Designing a nanobody against a Salmonella phage tape measure protein

The target is a phage tail length tape measure family protein from Salmonella enterica.

Target sequence: HVLSLSYAGKTTGQLNAMAKSLAGNGVTQHDAAGVLAQVVGSGAFTGQAVAMVSRTAARMQENVGQSVDETIRQFKRLRDDPVNAAKELD

Starting nanobody, numbered sequentially along the chain: QVQLQESGGGLVQAGGSLRLSCAASGTIFNIYLTGWYRQAPGKERELVASIFGDGSTKYADSVKGRFTISRDNAKNTVYLQMNSLKPEDTAVYYCAVLYVTVTRGLSLSGYWGQGTQVTVSS

Predicted starting complex, target first:
């Protein structure tokens, strides 16, 4: 479990503010914080992509019960294999 | 509805440079991946370069070190700087924008431009 190490460069206030901004539309701040921790802890995304992936993961979890890990894998596939992603549009 | 307008193509001598632009207009939404693809006559469309929401990039092996993709979010525009052009780079270049929506599940959607011709003479 590397969650605490992943947060070493951020204050608790910064992380709470991110979680608050992700909450809404049926997603509580507590659940958003959990999703954010998983996305940050994965190490797969940086910058504005963290918020984008976390918001999507929280909504997928709430709406259809999809795990955060599966949403992370979907975004990694889009990023890492754009040829197949483009083919999947049809 | 998003509309994509490519520009910057044309005829150039081998060793030369071109910069392609892809300006997006229309409905405002989050863009997750933007890319440049190309298609030479008789060949399948192939990825040239892509840029993801966090700025990370991916390139085809055949263009690494010669082509650079970049993005100006304020202008909703993606660029492809093509240096050291070779005759084998001759193709129609297409801009594509891919984005994700949450409906019944995670859905992938996208738009293609009409293409711009790049011709590299020897």
């Amino acid at each position: 479990h590397v969650l605490s190490l992943s947060y070493a460069g951020k204050t608790t206030g910064q992380l709470n503010a991110m979680a608050k901004s992700l909450a809404g539309n049926g997603v509580t701040q507590h659940d958003a914080a959990g999703v954010l921790a998983q996305v940050v802890g994965s190490g797969a995304f940086t910058g504005q992509a963290v918020a984008m992936v976390s918001r999507t993961a929280a909504r997928m979890q709430e709406n259809v019960g999809q795990s955060v890990d599966e949403t992370i894998r979907q975004f990694k596939r889009l990023r890492d294999d754009p040829v197949n992603a483009a083919k999947e549009l049809d | 509805q998003v509309q994509l307008q490519e520009s910057g193509g044309g005829l150039v001598q081998a060793g030369g440079s071109l910069r392609l632009s892809c300006a997006a207009s229309g409905t405002i939404f989050n863009i997750y991946l933007t890319g440049w693809y190309r298609q030479a006559p008789g060949k399948e469309r192939e990825l040239v370069a892509s840029i993801f929401g966090d700025g990370s990039t991916k390139y085809a092996d055949s263009v690494k070190g010669r082509f650079t993709i970049s993005r100006d979010n304020a202008k909703n525009t993606v660029y492809l700087q093509m240096n050291s052009l070779k005759p084998e780079d001759t193709a129609v270049y297409y801009c594509a924008v891919l984005y994700v929506t949450v409906t019944r599940g995670l859905s992938l959607s996208g738009y293609w431009g009409q293409g711009t011709q790049v011709t590299v003479s020897s």

Nothing here is measured in a lab: structures and outcomes alike are computed predictions.

Round 1 tries D54S/S109N. The binder's Asp54, in CDR2, rests against target Ala49, and its Ser109, in CDR3, grazes target Leu89. Relative to the starting design, is this variant predicted to bind more tightly or more loosely?

Result: More loosely. The variant has no reliable modelled placement, so contacts cannot explain the drop. Only improvements are carried forward, and the starting design remains the parent, meaning the best design so far.

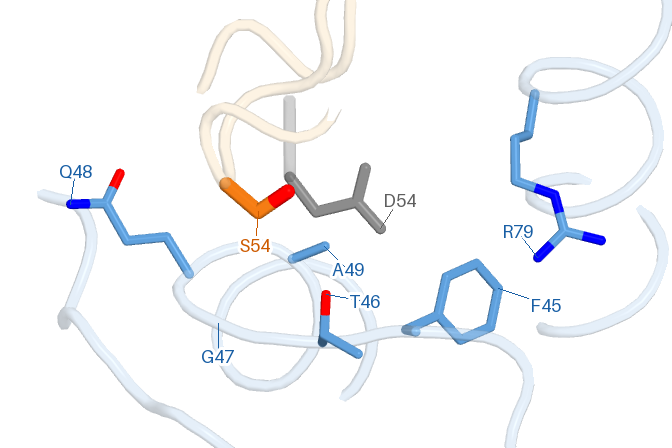
D54S near target Thr46, Ala49 and Arg79, with the old side chain gray, the new one orange and target residues blue. In every panel, a dashed line is a polar contact in that particular model; the text goes by what most predictions agree on, which may be fewer bonds.

Round 2 tries Y32F/F52H. The binder's Tyr32, in CDR1, meets target Met52 and Phe75, while its Phe52, in CDR2, sits among target Phe45, Met52, Phe75, Leu78 and Arg79. What verdict does the prediction give?

Result: Unfavourable; predicted binding goes down, and the new contacts are uncertain. In this parent's pose, polar histidine may suit the largely hydrophobic patch poorly, though Tyr32 also loses its hydroxyl.

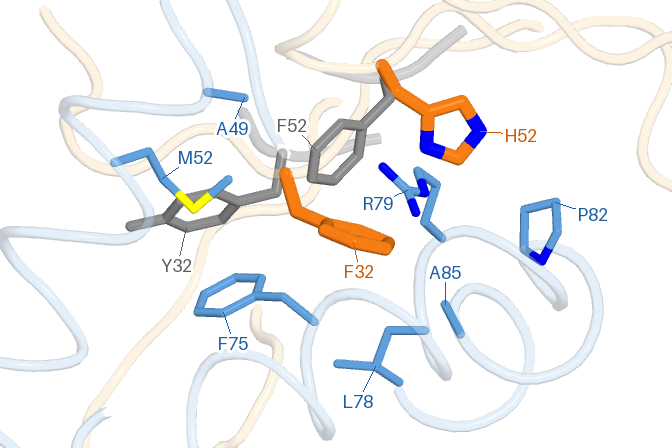
Y32F/F52H near target Met52, Phe75, Leu78 and Arg79.

Round 3 tries F52A/L108I, changing the same binder ring along with CDR3's Leu108, which lies against target Ala85 and Leu89. Do we lose predicted affinity?

Result: Yes, predicted affinity falls, with no dependable pose. Alanine could leave a gap where the ring sat, and isoleucine's different branching may contribute.

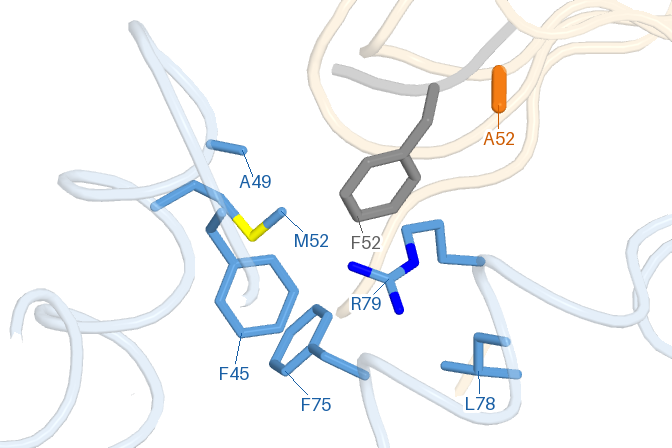
F52A near target Phe45, Met52 and Phe75.

Round 4 tries F52Y/S56D. Both positions are in the binder's CDR2, with Phe52 in the hydrophobic patch and Ser56 just reaching target Arg79. Should the pair be avoided?

Result: Yes, modelled binding drops and the placement is unclear. Burying a new hydroxyl may be costly, and nothing shows the aspartate pairing with target Arg79.

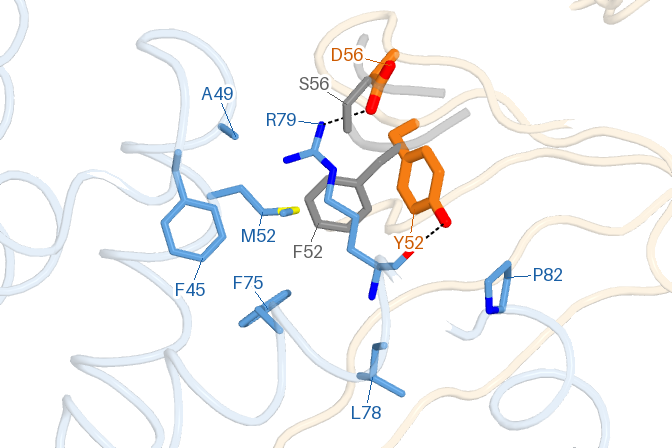
F52Y/S56D near target Phe75, Leu78 and Arg79.

Round 5 tries F52S/G53E, replacing the binder's Phe52 and its neighbour Gly53, which brushes target Met52. How would you characterise the effect?

Result: Unfavourable: predicted binding suffers. No trustworthy pose emerges, but removing a ring and adding a charge beside nonpolar side chains is a plausible cause.

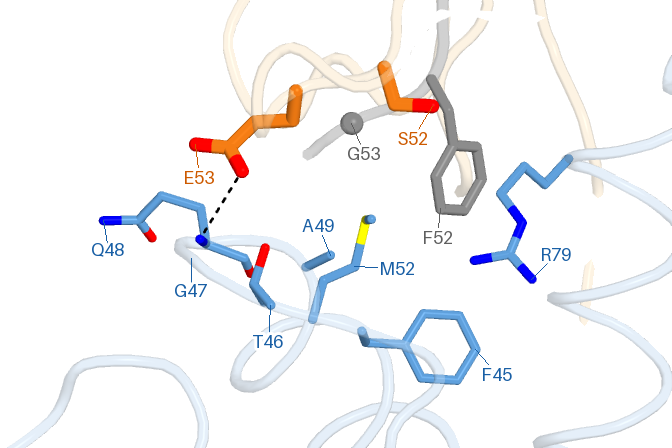
F52S/G53E near target Phe45, Ala49 and Met52.

Round 6 tries D54F/G105M. Binder Asp54 contacts target Ala49, and CDR3's Gly105 skims target Met60. Is the variant expected to be a tighter or looser binder than the parent?

Result: Looser, by prediction. Both replacements are bulkier and might crowd the interface, although the structure is too uncertain to tell.

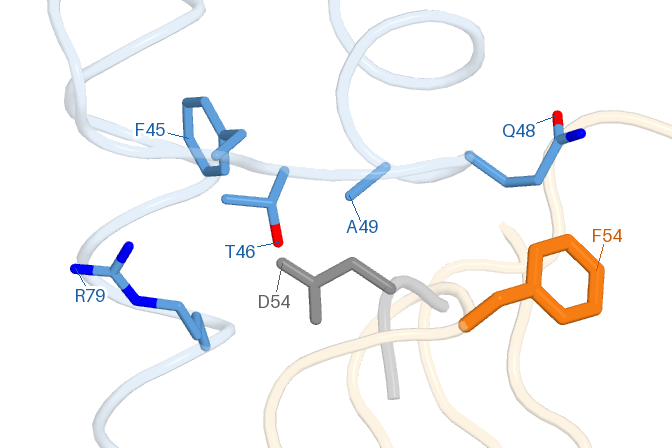
D54F near target Thr46, Gln48 and Ala49.

Round 7 tries L108W/G110Y in the binder's CDR3. Leu108 meets target Ala85 and Leu89, and Gly110 only grazes the latter. What is the verdict?

Result: Unfavourable; computed binding goes down, without a settled pose. Two large aromatic side chains may be more than this area accommodates.

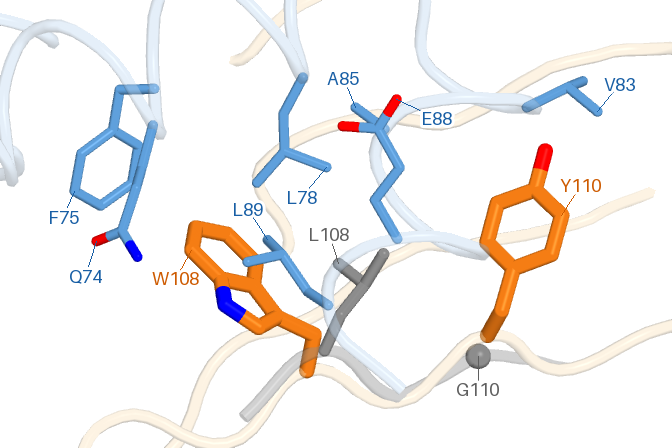
L108W/G110Y near target Leu78, Ala85 and Leu89.

Round 8 tries L106I/S109R. Binder Leu106 leans on target Met60 and Gln74, while binder Ser109 lightly touches target Leu89. Do we expect to lose affinity?

Result: Yes, expected affinity falls. With no reliable contacts to inspect, altered branching and the added positive charge both remain possible causes.

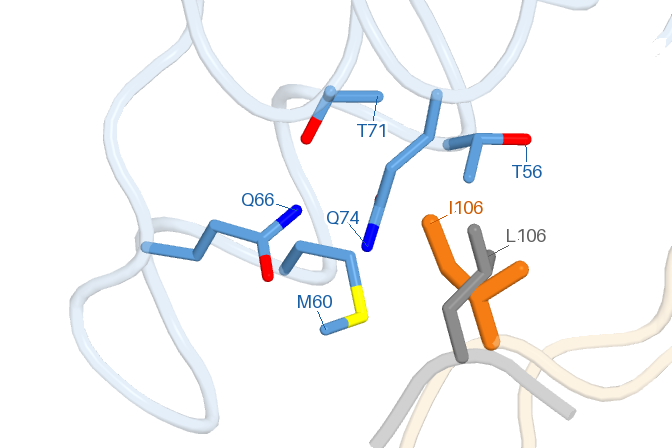
L106I near target Thr56, Met60 and Gln74.

Round 9 tries L33W/R104M. CDR1's Leu33 sits against target Leu78 and Pro82, and CDR3's Arg104 brushes target Val64. Should this be avoided?

Result: Yes, predicted binding drops, and the nanobody cannot be placed with confidence. Tryptophan may be too large here, or the arginine may matter more than its light contact suggests.

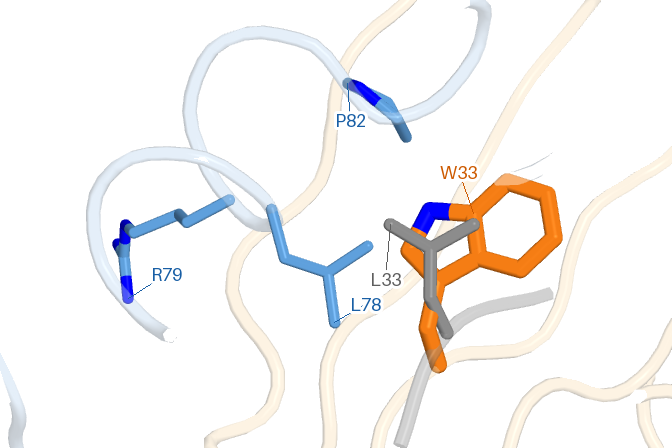
L33W near target Leu78, Arg79 and Pro82.

Round 10 tries L33Y/L108I. The first binder leucine touches target Leu78 and Pro82, the second target Ala85 and Leu89. How is the effect best described?

Result: Unfavourable: modelled binding suffers and the pose is doubtful. Leucine's shape may fit better at either site, but the pair does not reveal which.

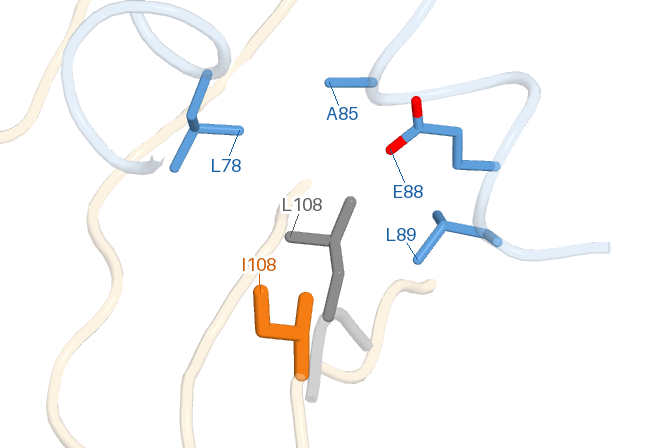
L108I, laid onto the parent's pose, near target Leu78, Ala85 and Leu89.

Round 11 tries F52K/L108E. Binder Phe52 occupies the patch around target Phe75, and binder Leu108 covers target Ala85 and Leu89. Is predicted binding tighter or looser than the parent's?

Result: Looser, with no credible modelled arrangement. Putting charges at two largely nonpolar contacts probably costs too much in lost hydration.

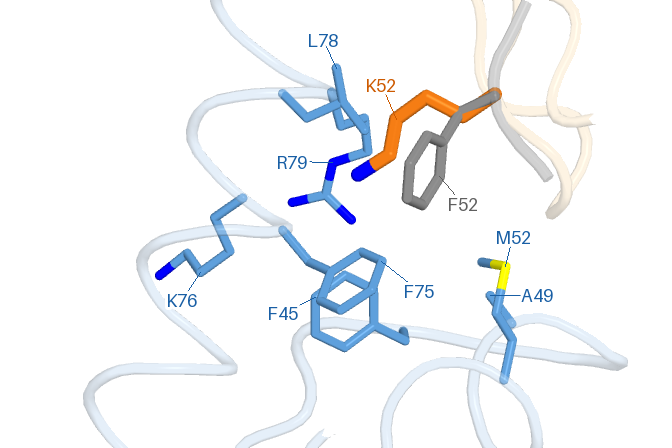
F52K, overlaid on the parent's pose, near target Met52, Phe75 and Arg79.

Round 12 tries L33E/S50G. The binder's Leu33 and Ser50 both meet target Pro82, and the leucine also reaches target Leu78. What verdict does this pair earn?

Result: Unfavourable; predicted binding goes down. The contacts are unresolved, but a carboxylate and a missing side chain would plausibly cover the target's proline less well.

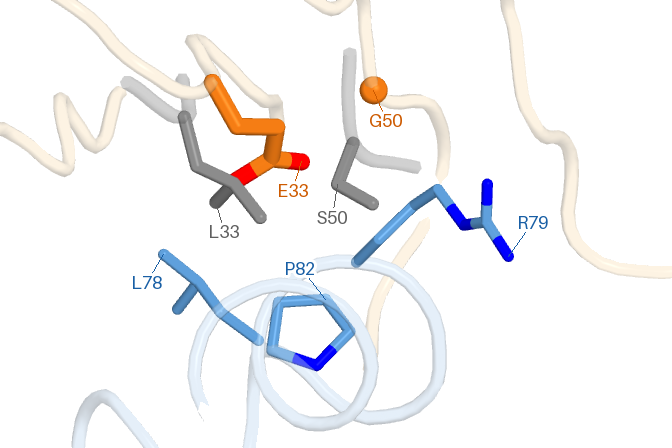
L33E/S50G near target Leu78, Arg79 and Pro82.

Round 13 tries S50V/V100I. CDR2's Ser50 adjoins target Pro82, and CDR3's Val100 rests on target Phe75. Does this cost predicted affinity?

Result: Yes, computed affinity falls, and no clear pose is found. Each side chain grows only a little, which hints that space is tight at one site or both.

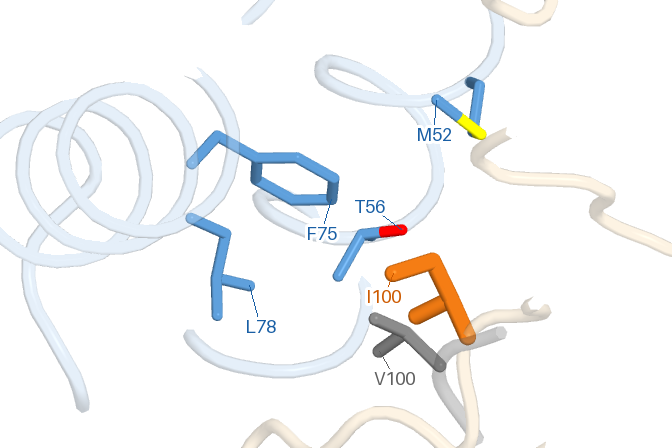
V100I near target Met52, Thr56 and Phe75.

Round 14 tries F52K/L106F. Binder Phe52 contacts the hydrophobic patch and target Arg79, while binder Leu106 meets target Met60 and Gln74. Is this one to avoid?

Result: Yes, predicted binding drops, leaving the geometry uncertain. Lysine may be unwelcome beside the target's arginine, though the added ring could also interfere.

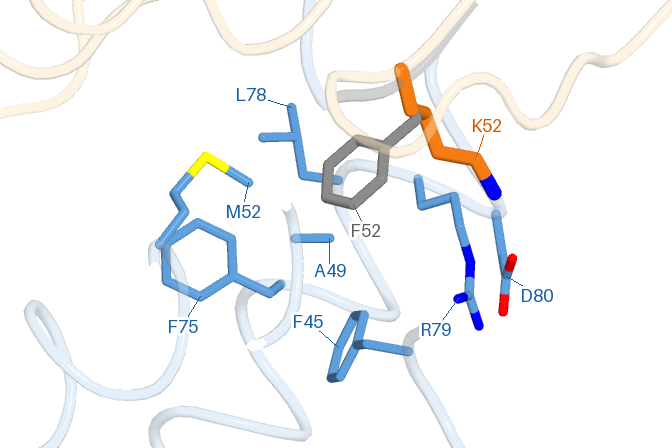
F52K, placed on the parent's pose, near target Phe75, Arg79 and Asp80.

Round 15 tries G53I/G110L. These binder glycines make only glancing contact, Gly53 with target Met52 and Gly110 with target Leu89. How would you characterise the effect?

Result: Favourable: predicted binding improves greatly, and this variant becomes the parent. Ile53 nestles against target Gln48, Ala49 and Met52, and Leu110 meets target Val83.

The pose also shifts. Binder Tyr32 gains a hydrogen bond to the backbone of target Phe75 and a contact with target Arg79. Framework Tyr37 trades its hydrogen bond to the backbone of target Pro82 for contact with target Val83. Binder Leu33 leaves target Leu78, and binder Leu47 leaves target Pro82. The new aliphatic side chains probably cover nonpolar surface that glycine cannot reach, though neither can be credited alone.

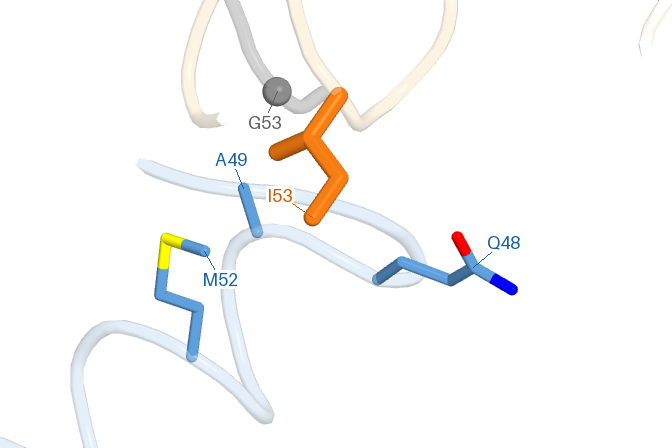
G53I near target Gln48, Ala49 and Met52.

Round 16 tries I31V/Y32F. Binder Ile31 skims target Met52. Binder Tyr32 lies against target Met52, Phe75, Leu78 and Arg79, and hydrogen bonds to the Phe75 backbone. Is the variant predicted to be tighter or looser than the parent?

Result: Neither; predicted affinity about matches the parent's, so the changes are not kept. Val31 still skims target Met52, and Phe32 keeps the ring contacts without the hydrogen bond. This suggests that the ring matters more than its hydroxyl.

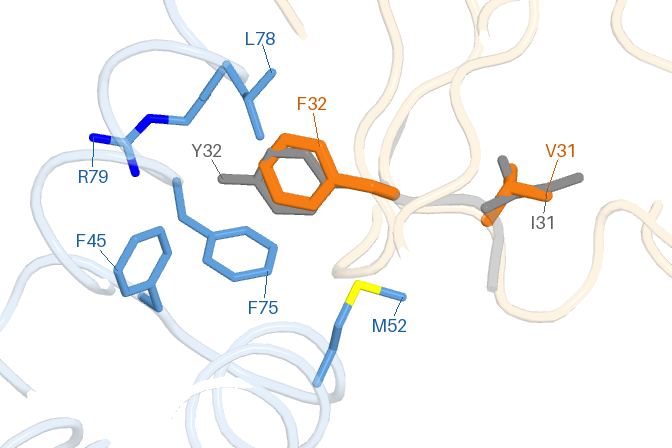
I31V/Y32F near target Met52, Phe75, Leu78 and Arg79.

Round 17 tries F52H/L108A. In the current parent, binder Phe52 rests only on target Arg79, and binder Leu108 touches target Leu78 and Leu89. What verdict would you give?

Result: Favourable; predicted binding goes up, and both changes join the parent. His52 keeps the contact with target Arg79, and Ala108 meets target Leu78 and Ala86. Binder Leu106 now reaches target Leu89 and binder Leu98 reaches target Pro82, while binder Val102 loses target Met60.

A smaller residue at 108 may let CDR3 settle closer. Histidine, part of a losing pair in round 2, may be acceptable now that position 52 has left the hydrophobic patch. The two contributions cannot be separated.

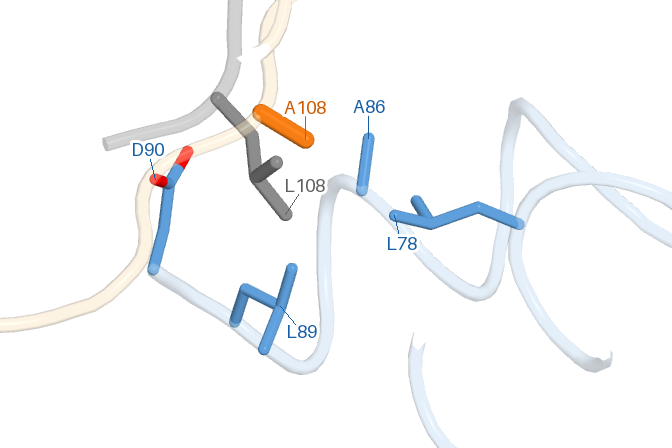
L108A near target Leu78, Ala86 and Leu89.

Round 18 tries Y32F/R104G. Binder Tyr32 has its ring contacts and its bond to the target's Phe75 backbone. Binder Arg104 touches target Val64 and hydrogen bonds with target Asn63, both through its own backbone and to the target's. Do we lose predicted affinity?

Result: Yes, predicted affinity falls and the parent stays. Phe32 again loses only its hydrogen bond. Gly104 keeps its own backbone bond to target Asn63 but loses the arginine's other contacts, and binder Thr103 also loses its bond to Asn63. Since Y32F is tolerated in round 16, R104G is the likelier cause, although neither is tested alone.

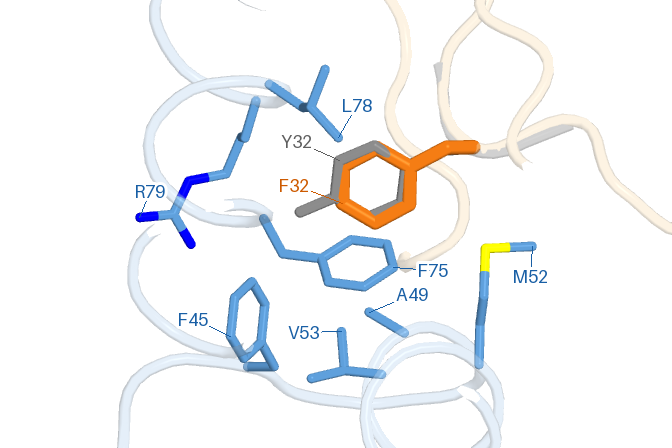
Y32F near target Met52, Phe75, Leu78 and Arg79.

Round 19 tries G105Q/A108Y. Binder Gly105 grazes target Met60, and binder Ala108 sits against target Leu78 and Ala86. Should the pair be avoided?

Result: Yes, modelled binding drops and the parent stays. Gln105 still only grazes target Met60. Tyr108 hydrogen bonds to target Gln74 and touches target Leu78 and Leu89, but binder Leu106 loses its contact with Leu89. The large ring may undo the loop's close fit despite the new bond, and replacing Gly105 could also strain the loop.

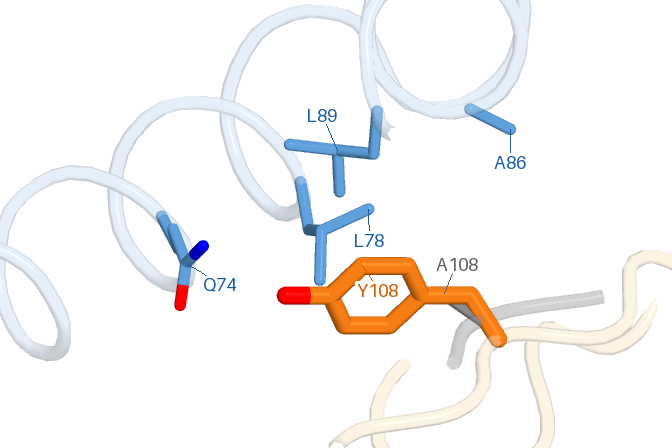
A108Y near target Gln74, Leu78, Ala86 and Leu89.

The best design overall is that of round 17, carrying F52H/G53I/L108A/G110L. It is predicted to bind far better than the start, with a confidently modelled interface.

Final sequence: QVQLQESGGGLVQAGGSLRLSCAASGTIFNIYLTGWYRQAPGKERELVASIHIDGSTKYADSVKGRFTISRDNAKNTVYLQMNSLKPEDTAVYYCAVLYVTVTRGLSASLYWGQGTQVTVSS

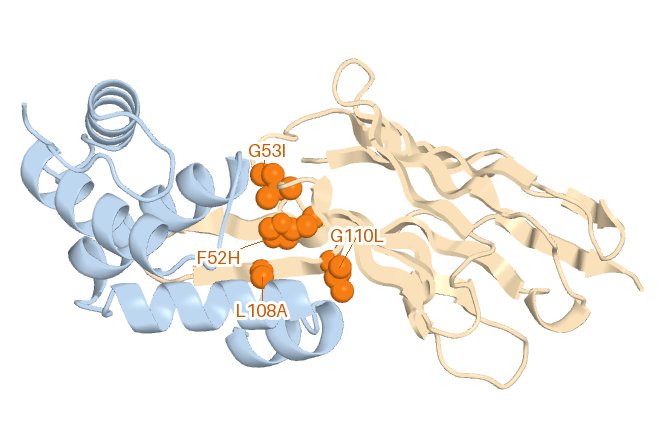
The whole final complex, with the target pale blue, the binder pale orange and the side chains that differ from the start as orange spheres.

What does this target want from a binder? The predictions favour broad nonpolar coverage of its helices. That means an aromatic ring at binder position 32 against target Met52, Phe75, Leu78 and Arg79, with aliphatic side chains at 53, facing target Ala49 and Met52, and at 110, facing target Val83. The binder's Leu33, Tyr37, Leu98, Val100, Val102 and Leu106 complete this surface. In this pose, histidine at 52 together with a small alanine at 108 is favoured.

Polar contacts accompany that core. The binder's Thr103 and Arg104 bond to target Asn63, and its Asp54 bonds to target Thr46. Binder Lys58 bonds to the backbone of target Arg79 and forms a salt bridge with target Asp80.

The predictions disfavour large aromatics or glutamate at binder positions 33 and 108, and the replacement of Arg104 or Asp54. Each warning comes from paired changes, and position 52 suggests that a preference seen in one pose need not hold in another.